A phenylalanine on a surface helix marks the site studied here, offering an aromatic ring amid small and charged side chains. The target is an ACT domain-containing protein from Opitutae, and the design is a 64-residue minibinder.

Target sequence: MPLVIQLLPGEFAIARLPADAAIPDWARSTVFSATTRTTDELSILCPAVQIPPAVKHEAGWRLFKLRGPFNFTETGILSSVLDPLAFSRISILAHSTFDTDYVLVKQAQVEDAVRTLRNAEHTVERLT

Starting binder: RNESYKRPQDMTVEEFLRYMDRRFEEQVERLRGTPDAEENIAEARRYYARMIAIRLEAERRAAQ

In silico complex, binder last:
Amino acid sequence: MPLVIQLLPGEFAIARLPADAAIPDWARSTVFSATTRTTDELSILCPAVQIPPAVKHEAGWRLFKLRGPFNFTETGILSSVLDPLAFSRISILAHSTFDTDYVLVKQAQVEDAVRTLRNAEHTVERLT
Amino acid sequence: RNESYKRPQDMTVEEFLRYMDRRFEEQVERLRGTPDAEENIAEARRYYARMIAIRLEAERRAAQ
Repeated sequence: MPLVIQLLPGEFAIARLPADAAIPDWARSTVFSATTRTTDELSILCPAVQIPPAVKHEAGWRLFKLRGPFNFTETGILSSVLDPLAFSRISILAHSTFDTDYVLVKQAQVEDAVRTLRNAEHTVERLT
Repeated sequence: RNESYKRPQDMTVEEFLRYMDRRFEEQVERLRGTPDAEENIAEARRYYARMIAIRLEAERRAAQ
């Protein structure tokens, strides 16, 4: 099923804190943020510029948004994006929300990702 | 039985082609006897052909 996929501006990063850490104020964003706590870690995905240098993180990610909303009964939405990227050897991070899915790729692979998604018959829009 | 699963991005071209063929065959098996099976099998064949083309393009670009 062809989707509309939006490449958002700006660089994102994923940070790791101890599992018992308080969620820091810098984790907030009006654009995109995700905080996941497990017994092993507190994981934070947010704009890279917000992350203090001393915090363990991996930067250089760019954010694609699948334009939703989608019903939970719709199957194969995320896989229709992830499979072409994986088959093209593009490393990803994925995050599902209530309305839609987000996929991140490293900056160096963004142009390959856009080409791959278009070859998979998706529409890719670059937001400014 | 495949006890050592390999991610598609880590496969050789030959391994990837076998993986695509197996996934297609599995989908054909699920579609047999269902409504519109012939049309849905044809669509699945086109889909896996496109995925193969996507991988081969990535391989060609990596060789440059």

That phenylalanine is the target's F87, and the binder's P8, F16, M20 and M51 start out gathered around it. Nearby, binder residues R23, R50 and E59 form salt bridges with the target's D83, E121 and R89, respectively. Throughout, mutations are in the binder, and any residue numbered above 64 belongs to the target.

All structures and binding changes here are computed predictions, with nothing measured in a lab. Each variant is built on and compared with the template, meaning the best design so far.

Problem: What do N40R, R55W and E59Q do to the starting design?

Solution: Together they are predicted to be beneficial, and the variant becomes the template. In the binder's second helix, R55 hydrogen bonds to the backbone of target F87 but lies against R89, another positive charge. W55 gives up that bond, removes the likely repulsion and rests against F87. Q59 holds R89 by a hydrogen bond in place of the salt bridge, while position 40 makes no lasting contact before or after. Elsewhere, binder Y19 reaches F87 and Y47 reaches S80 and D83, though M11 loses its backbone bond to R89. Better burial of F87 is a plausible explanation, but no single mutation can take the credit.

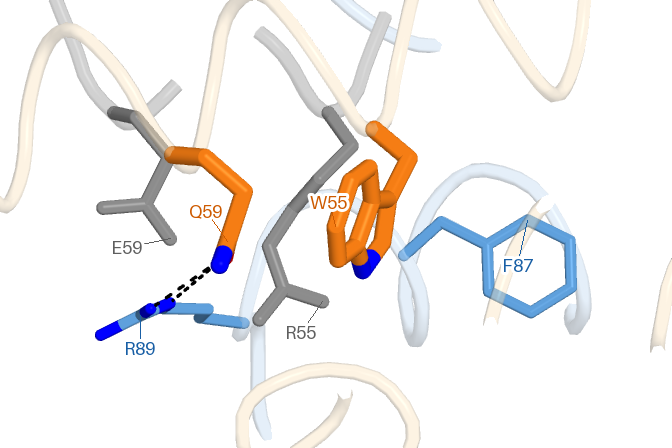
R55W and E59Q are shown with old side chains in gray, new ones in orange, and target F87 and R89 in blue. The close-ups each come from a single predicted structure, whose polar contacts are dashed; only those that persist from model to model count as bonds in the text.

Problem: How does the template respond to F16P, R50S and A62Q?

Solution: The variant scores far below it and cannot be placed reliably on the target. In the template, F16 touches target F87, R50 pairs with E121, and A62 only grazes R89. Proline removes an aromatic contact and may distort the first helix, while serine is too short and neutral to imitate arginine.

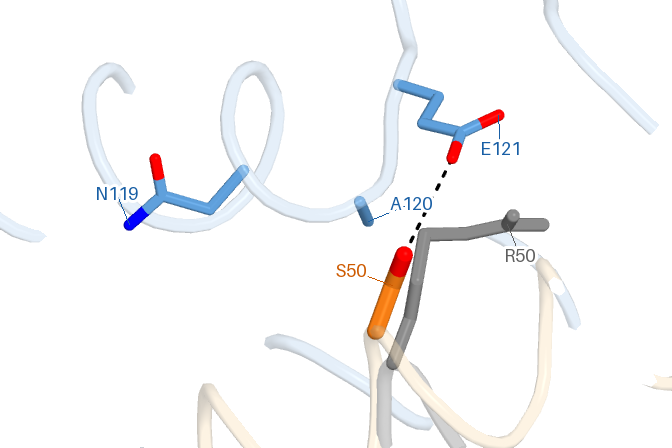
R50S is shown beside target N119, A120 and E121.

Problem: What happens when R50Q is combined with W55R and Q59E?

Solution: The combination is expected to reduce affinity sharply. Positions 55 and 59 regain their starting contacts, including the salt bridge from E59 to target R89 and the close approach of R55 to that same positive charge. Q50 exchanges the salt bridge with E121 for hydrogen bonds to E121 and the N119 backbone. Binder Y19 and Y47 also leave F87 and S80, so the added polar bonds apparently fail to repay the lost aromatic packing.

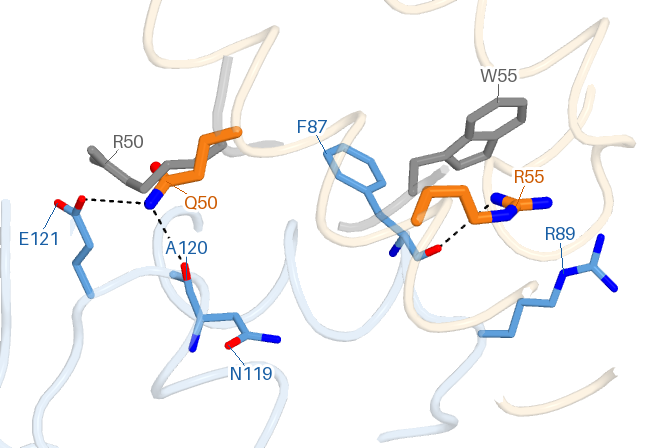
R50Q and W55R appear with target F87, R89, N119, A120 and E121.

Problem: Do Y47E, R50M and A58S help or hurt?

Solution: They are predicted to be strongly deleterious, leaving no dependable model of the complex. Y47 lies against target S80 and hydrogen bonds to D83, so glutamate there could bring like charges together. Methionine cannot reproduce the salt bridge from R50 to E121, and serine adds a hydroxyl where A58 meets S88. Any of these could contribute.

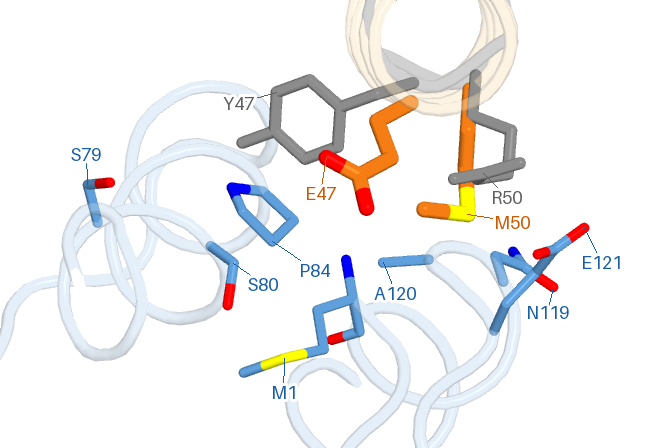
Y47E and R50M are overlaid on the template's pose near target S80, P84, A120 and E121.

Problem: How does a variant with R23K, Y47H and A62N compare?

Solution: It is a poorer predicted binder. K23 keeps the positive charge yet loses the salt bridge to target D83, perhaps because lysine lacks arginine's reach and broad bonding tip. The smaller ring of H47 holds neither S80 nor D83, and binder M51 slips away from D83 too. N62 makes fuller contact with R89 than alanine does, which seems insufficient compensation.

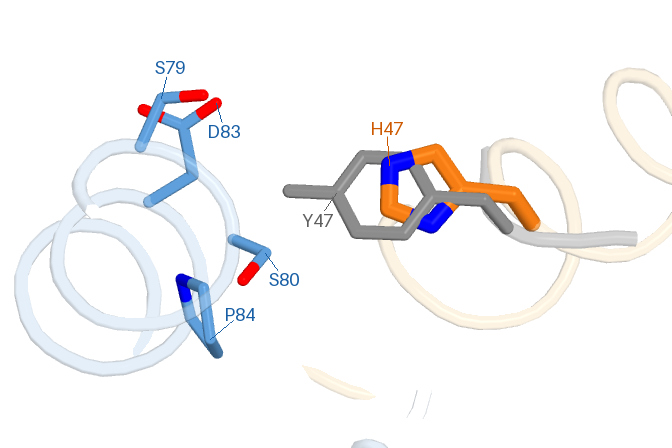
Y47H is shown with target S79, S80, D83 and P84.

Problem: What follows from R23L, I54T and W55Y?

Solution: These mutations are predicted to impair binding severely, and the binder's position becomes uncertain. Leucine cannot form the R23 salt bridge with target D83. I54 fits among P84, F87, N119 and A120, a space that the smaller, more polar threonine probably fills poorly. Tyrosine also offers F87 less surface than tryptophan does.

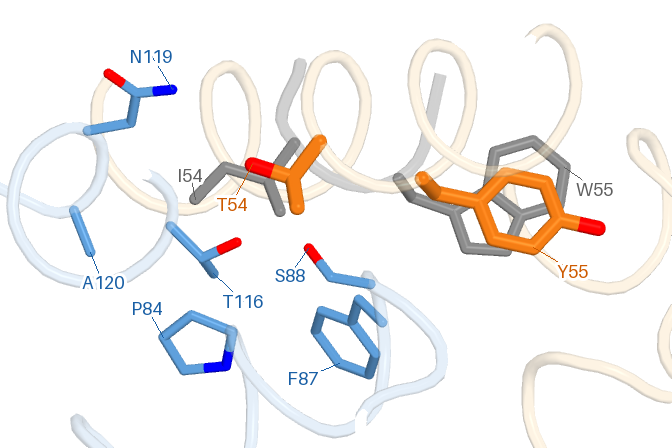
I54T and W55Y are drawn with target P84, F87, S88, T116, N119 and A120.

Problem: Where do Y19E, Y47W and R50N leave the design?

Solution: They are expected to enhance affinity, and all three are carried into the new template. W47 loses the tyrosine's hydrogen bond to target D83 but spreads across S80, P84 and A120. N50 keeps a hydrogen bond to E121 in place of arginine's salt bridge and packing, and E19 gives up the contact with F87. Since those two mutations shed interactions, the wider nonpolar footprint of W47 is a tempting explanation, although this variant does not isolate it.

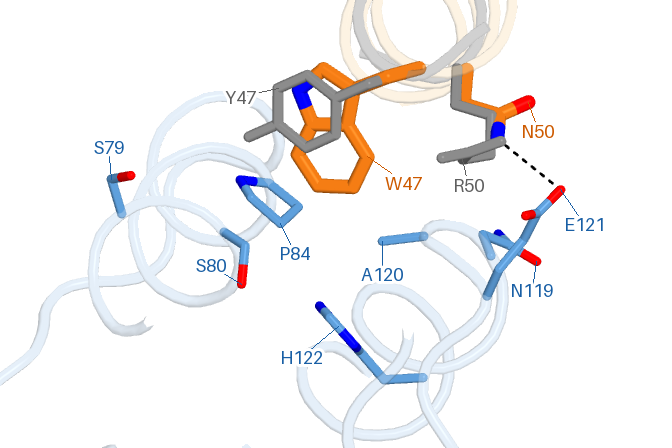
Y47W and R50N appear beside target S80, P84, A120 and E121.

Problem: What is the effect of F16S, Q59A and R61I on this template?

Solution: The result is a much poorer predicted binder, with no trustworthy placement. Serine removes the ring that F16 sets against target F87, and alanine cannot supply the hydrogen bond from Q59 to R89. R61 sits near the positive R115 but now also pairs with D112, so isoleucine would remove an attraction along with a repulsion.

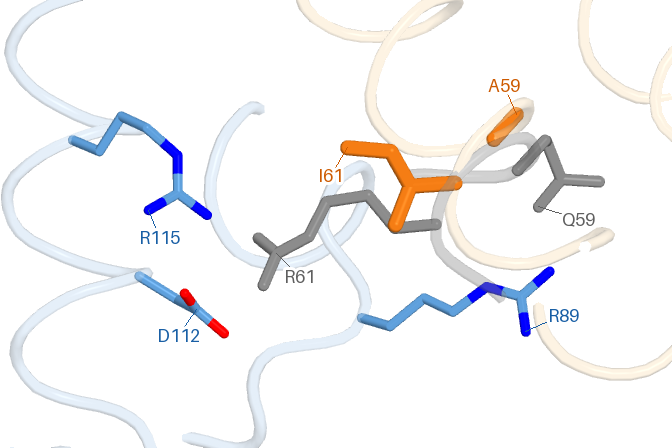
R61I and Q59A are laid onto the template's pose beside target R89, D112 and R115.

Problem: How do P8E, R46N and A58S fare?

Solution: They score far below the template. E8, in the binder's opening loop, still touches target F87, and N46 turns a salt bridge with E121 into a hydrogen bond. S58 stays against S88 and even adds hydrogen bonds to R89 and the F87 backbone. These contacts do not readily explain so large a drop. One possibility is that stripping water from the new polar groups costs more than their interactions return.

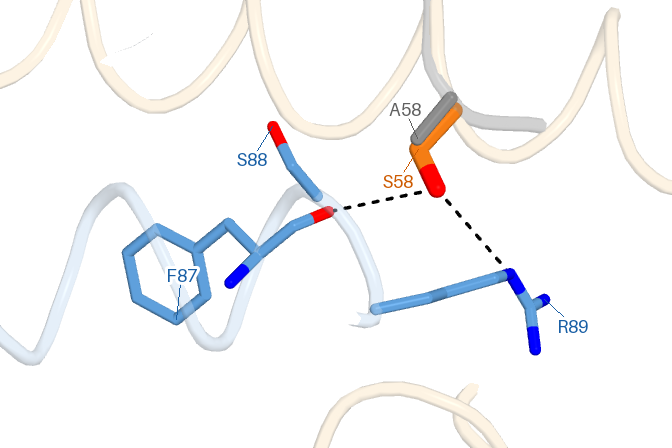
A58S is shown with target F87, S88 and R89.

Problem: What if the template takes N50R, W55Y and R61E?

Solution: Affinity is expected to fall steeply. R50 recovers its salt bridge with target E121 and its contact with A120, but Y55 only brushes F87. E61 loses the pairing with D112, whose charge it now shares, and finds no steady partner in R115. The losses at positions 55 and 61 seem the likelier causes.

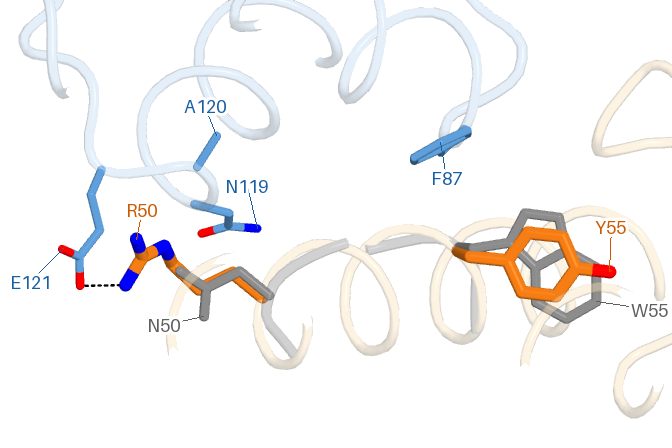
N50R and W55Y are drawn near target F87, N119, A120 and E121.

Problem: How do P8V, F16W and M51Q change the prediction?

Solution: The set is predicted to be highly deleterious, and no reliable bound arrangement emerges. All three original residues touch target F87, with M51 also covering P84 and A120. Glutamine would put a polar amide in that nonpolar cluster, tryptophan may crowd it, and valine may loosen the loop that proline restrains.

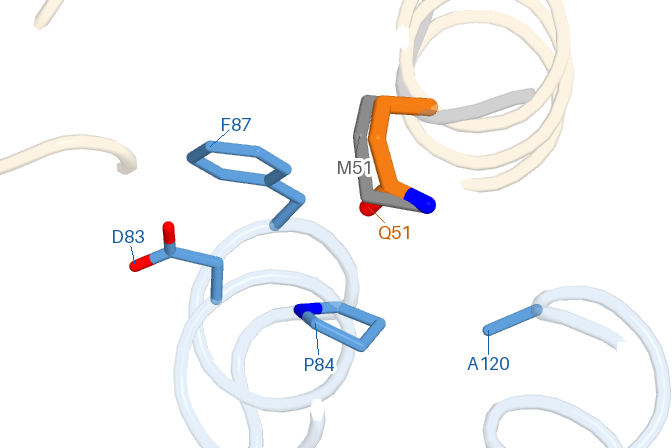
M51Q is overlaid on the template's pose with target D83, P84, F87 and A120.

Problem: What comes of Q9M, R23Q and R61M?

Solution: Predicted binding is greatly impaired, and the new contacts are too uncertain to read. In the template, Q9 leans on target R89, while R23 and R61 pair with D83 and D112. Neutralizing both arginines takes the positive partners away from those aspartates, which may leave the binder less firmly oriented.

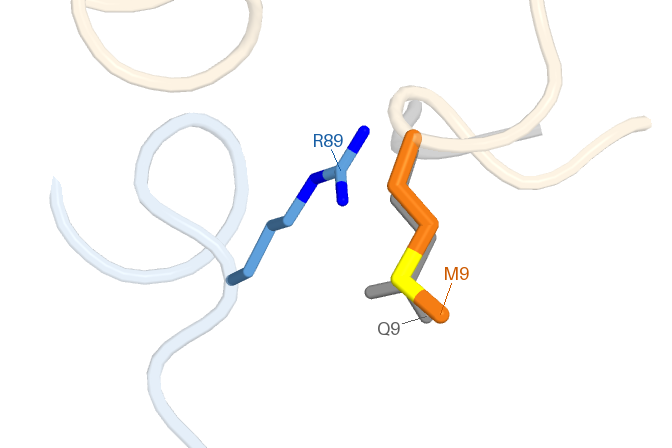
Q9M is shown next to target R89.

Problem: Which way do W47S, M51V and R61H move the design?

Solution: It drops far below the template, without a well-defined position on the target. W47 and M51 jointly cover target P84 and A120, and serine and valine would probably leave much of that surface bare. Histidine is shorter than arginine and mostly uncharged at neutral pH, making it an unlikely substitute opposite D112.

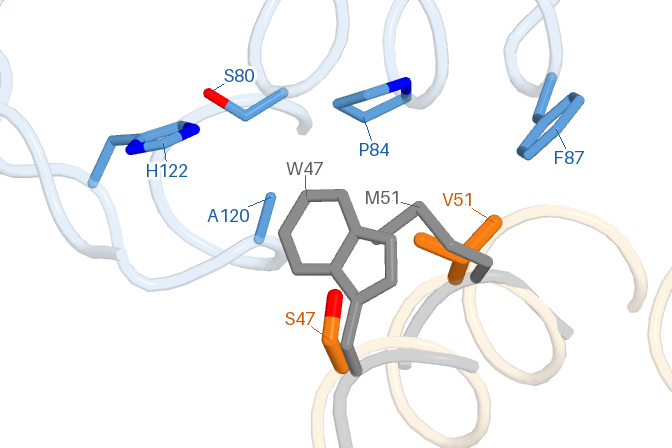
M51V and W47S are laid onto the template's pose near target S80, P84, F87 and A120.

Problem: What do F16Y, R46S and W55F do together?

Solution: They are expected to reduce affinity greatly, and the modelled complex is unreliable. Positions 16 and 55, both neighbors of target F87, stay aromatic, but one gains a hydroxyl and the other shrinks. Ring size and polarity may therefore matter here. However, serine also removes the charge that R46 presents to E121, so the effects cannot be separated.

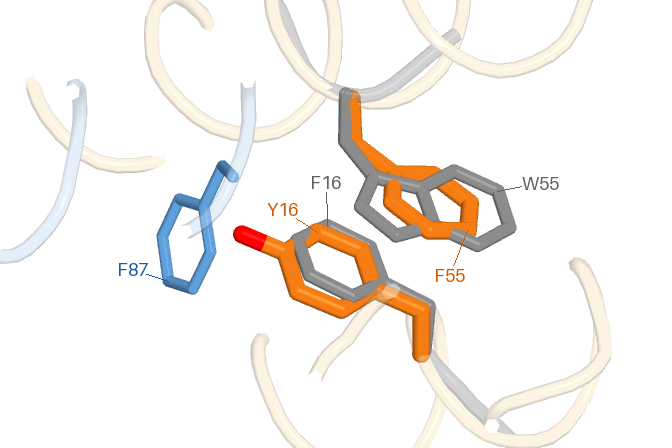
F16Y and W55F are superimposed on the template's pose around target F87.

Problem: How does the design respond to T34S, N50R and R61K?

Solution: The change is predicted to be neutral, so the template stays. Loop position 34 has no stable target contact with either residue. R50 gains a salt bridge to E121 and contact with A120, and binder Q9 adds a backbone hydrogen bond to R89. K61, meanwhile, loses D112 while remaining near the like charge of R115. Gains and losses may cancel, or each may be small.

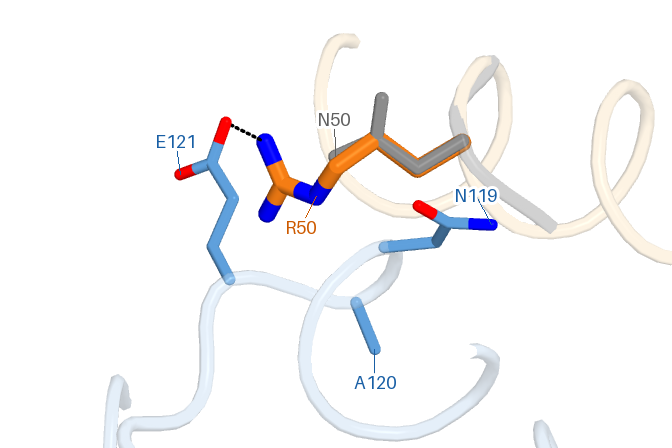
N50R appears with target N119, A120 and E121.

Problem: What is predicted for F16M, W47Q and M51E?

Solution: This is a far poorer predicted binder, for which no convincing fit is found. The mutations remove the ring of F16 from target F87 and that of W47 from S80, P84 and A120. Glutamate at position 51 would also bury a charge against P84, F87 and A120, none of which can neutralize it.

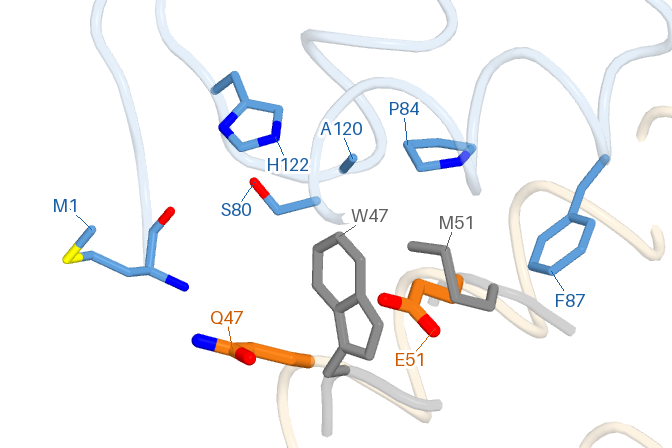
M51E and W47Q are overlaid on the template's pose beside target S80, P84, F87 and A120.

Problem: Where does a variant carrying R46E, N50L and A62P stand?

Solution: It scores far below the template, and its binding geometry is unresolved. R46 and N50 both engage target E121, whereas glutamate would tend to repel it and leucine's side chain cannot hydrogen bond. A62 has only a glancing contact with R89, but proline could disturb the end of the second helix.

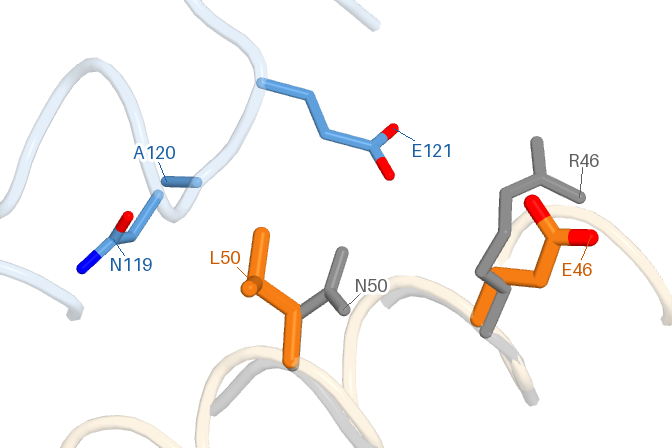
N50L and R46E are set on the template's pose with target N119, A120 and E121.

Problem: What results from R46L, W55Y and Q59E?

Solution: The mutations are predicted to impair binding substantially. L46 has no steady target contact, and binder N50 also loses its hydrogen bond, leaving target E121 without either partner. Y55 again makes only faint contact with F87. E59 restores a salt bridge to R89 and binder P8 picks up A86, but these gains apparently do not cover the losses.

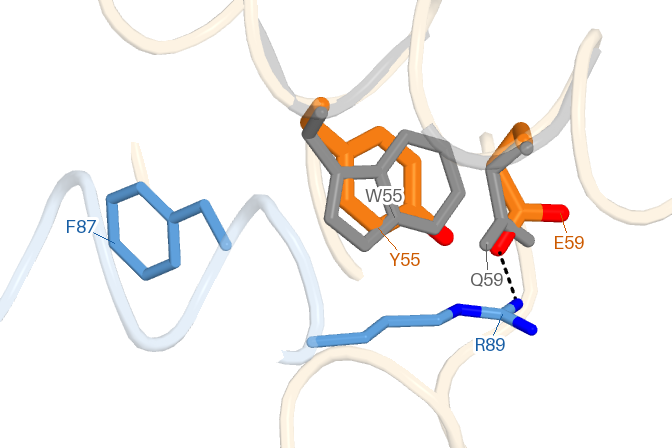
Q59E and W55Y are shown with target F87 and R89.

The best design overall carries Y19E, N40R, Y47W, R50N, R55W and E59Q. It is a far better predicted binder than the starting design, and its interface is modelled with confidence.

Final binder: RNESYKRPQDMTVEEFLREMDRRFEEQVERLRGTPDAEERIAEARRWYANMIAIWLEAQRRAAQ

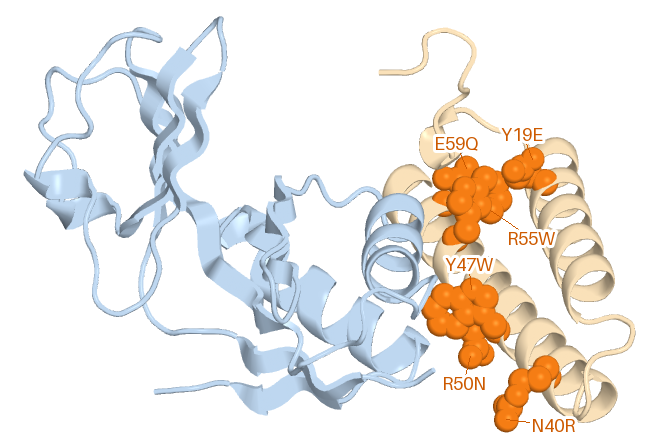
The whole final complex has the target in pale blue and the binder in pale orange, with side chains that differ from the start as orange spheres.

The predictions favor a binder that encloses the target's F87 in nonpolar side chains, here P8, F16, M20, M51, I54 and W55. They also favor a broad ring at binder position 47, extending that cover over target S80, P84 and A120. Every variant that replaces W55, F16 or M51 scores far lower, although mutations always come in groups, so each preference is an inference.

Around this core, the favored binder matches the target's charges: R23 faces D83, R46 and N50 face E121, and R61 faces D112. A neutral Q59 hydrogen bonds to target R89, and a small A58 fits against S88. Arginine at position 50 and lysine at 61 appear tolerable together, while E19 and R40 have no evident interface role.

The predictions argue against shrinking the core side chains or making them polar, putting proline in the helices, and removing the partners of the target's acidic residues or facing them with like charges. They also give little reason to trade close packing around F87 for an extra hydrogen bond or salt bridge.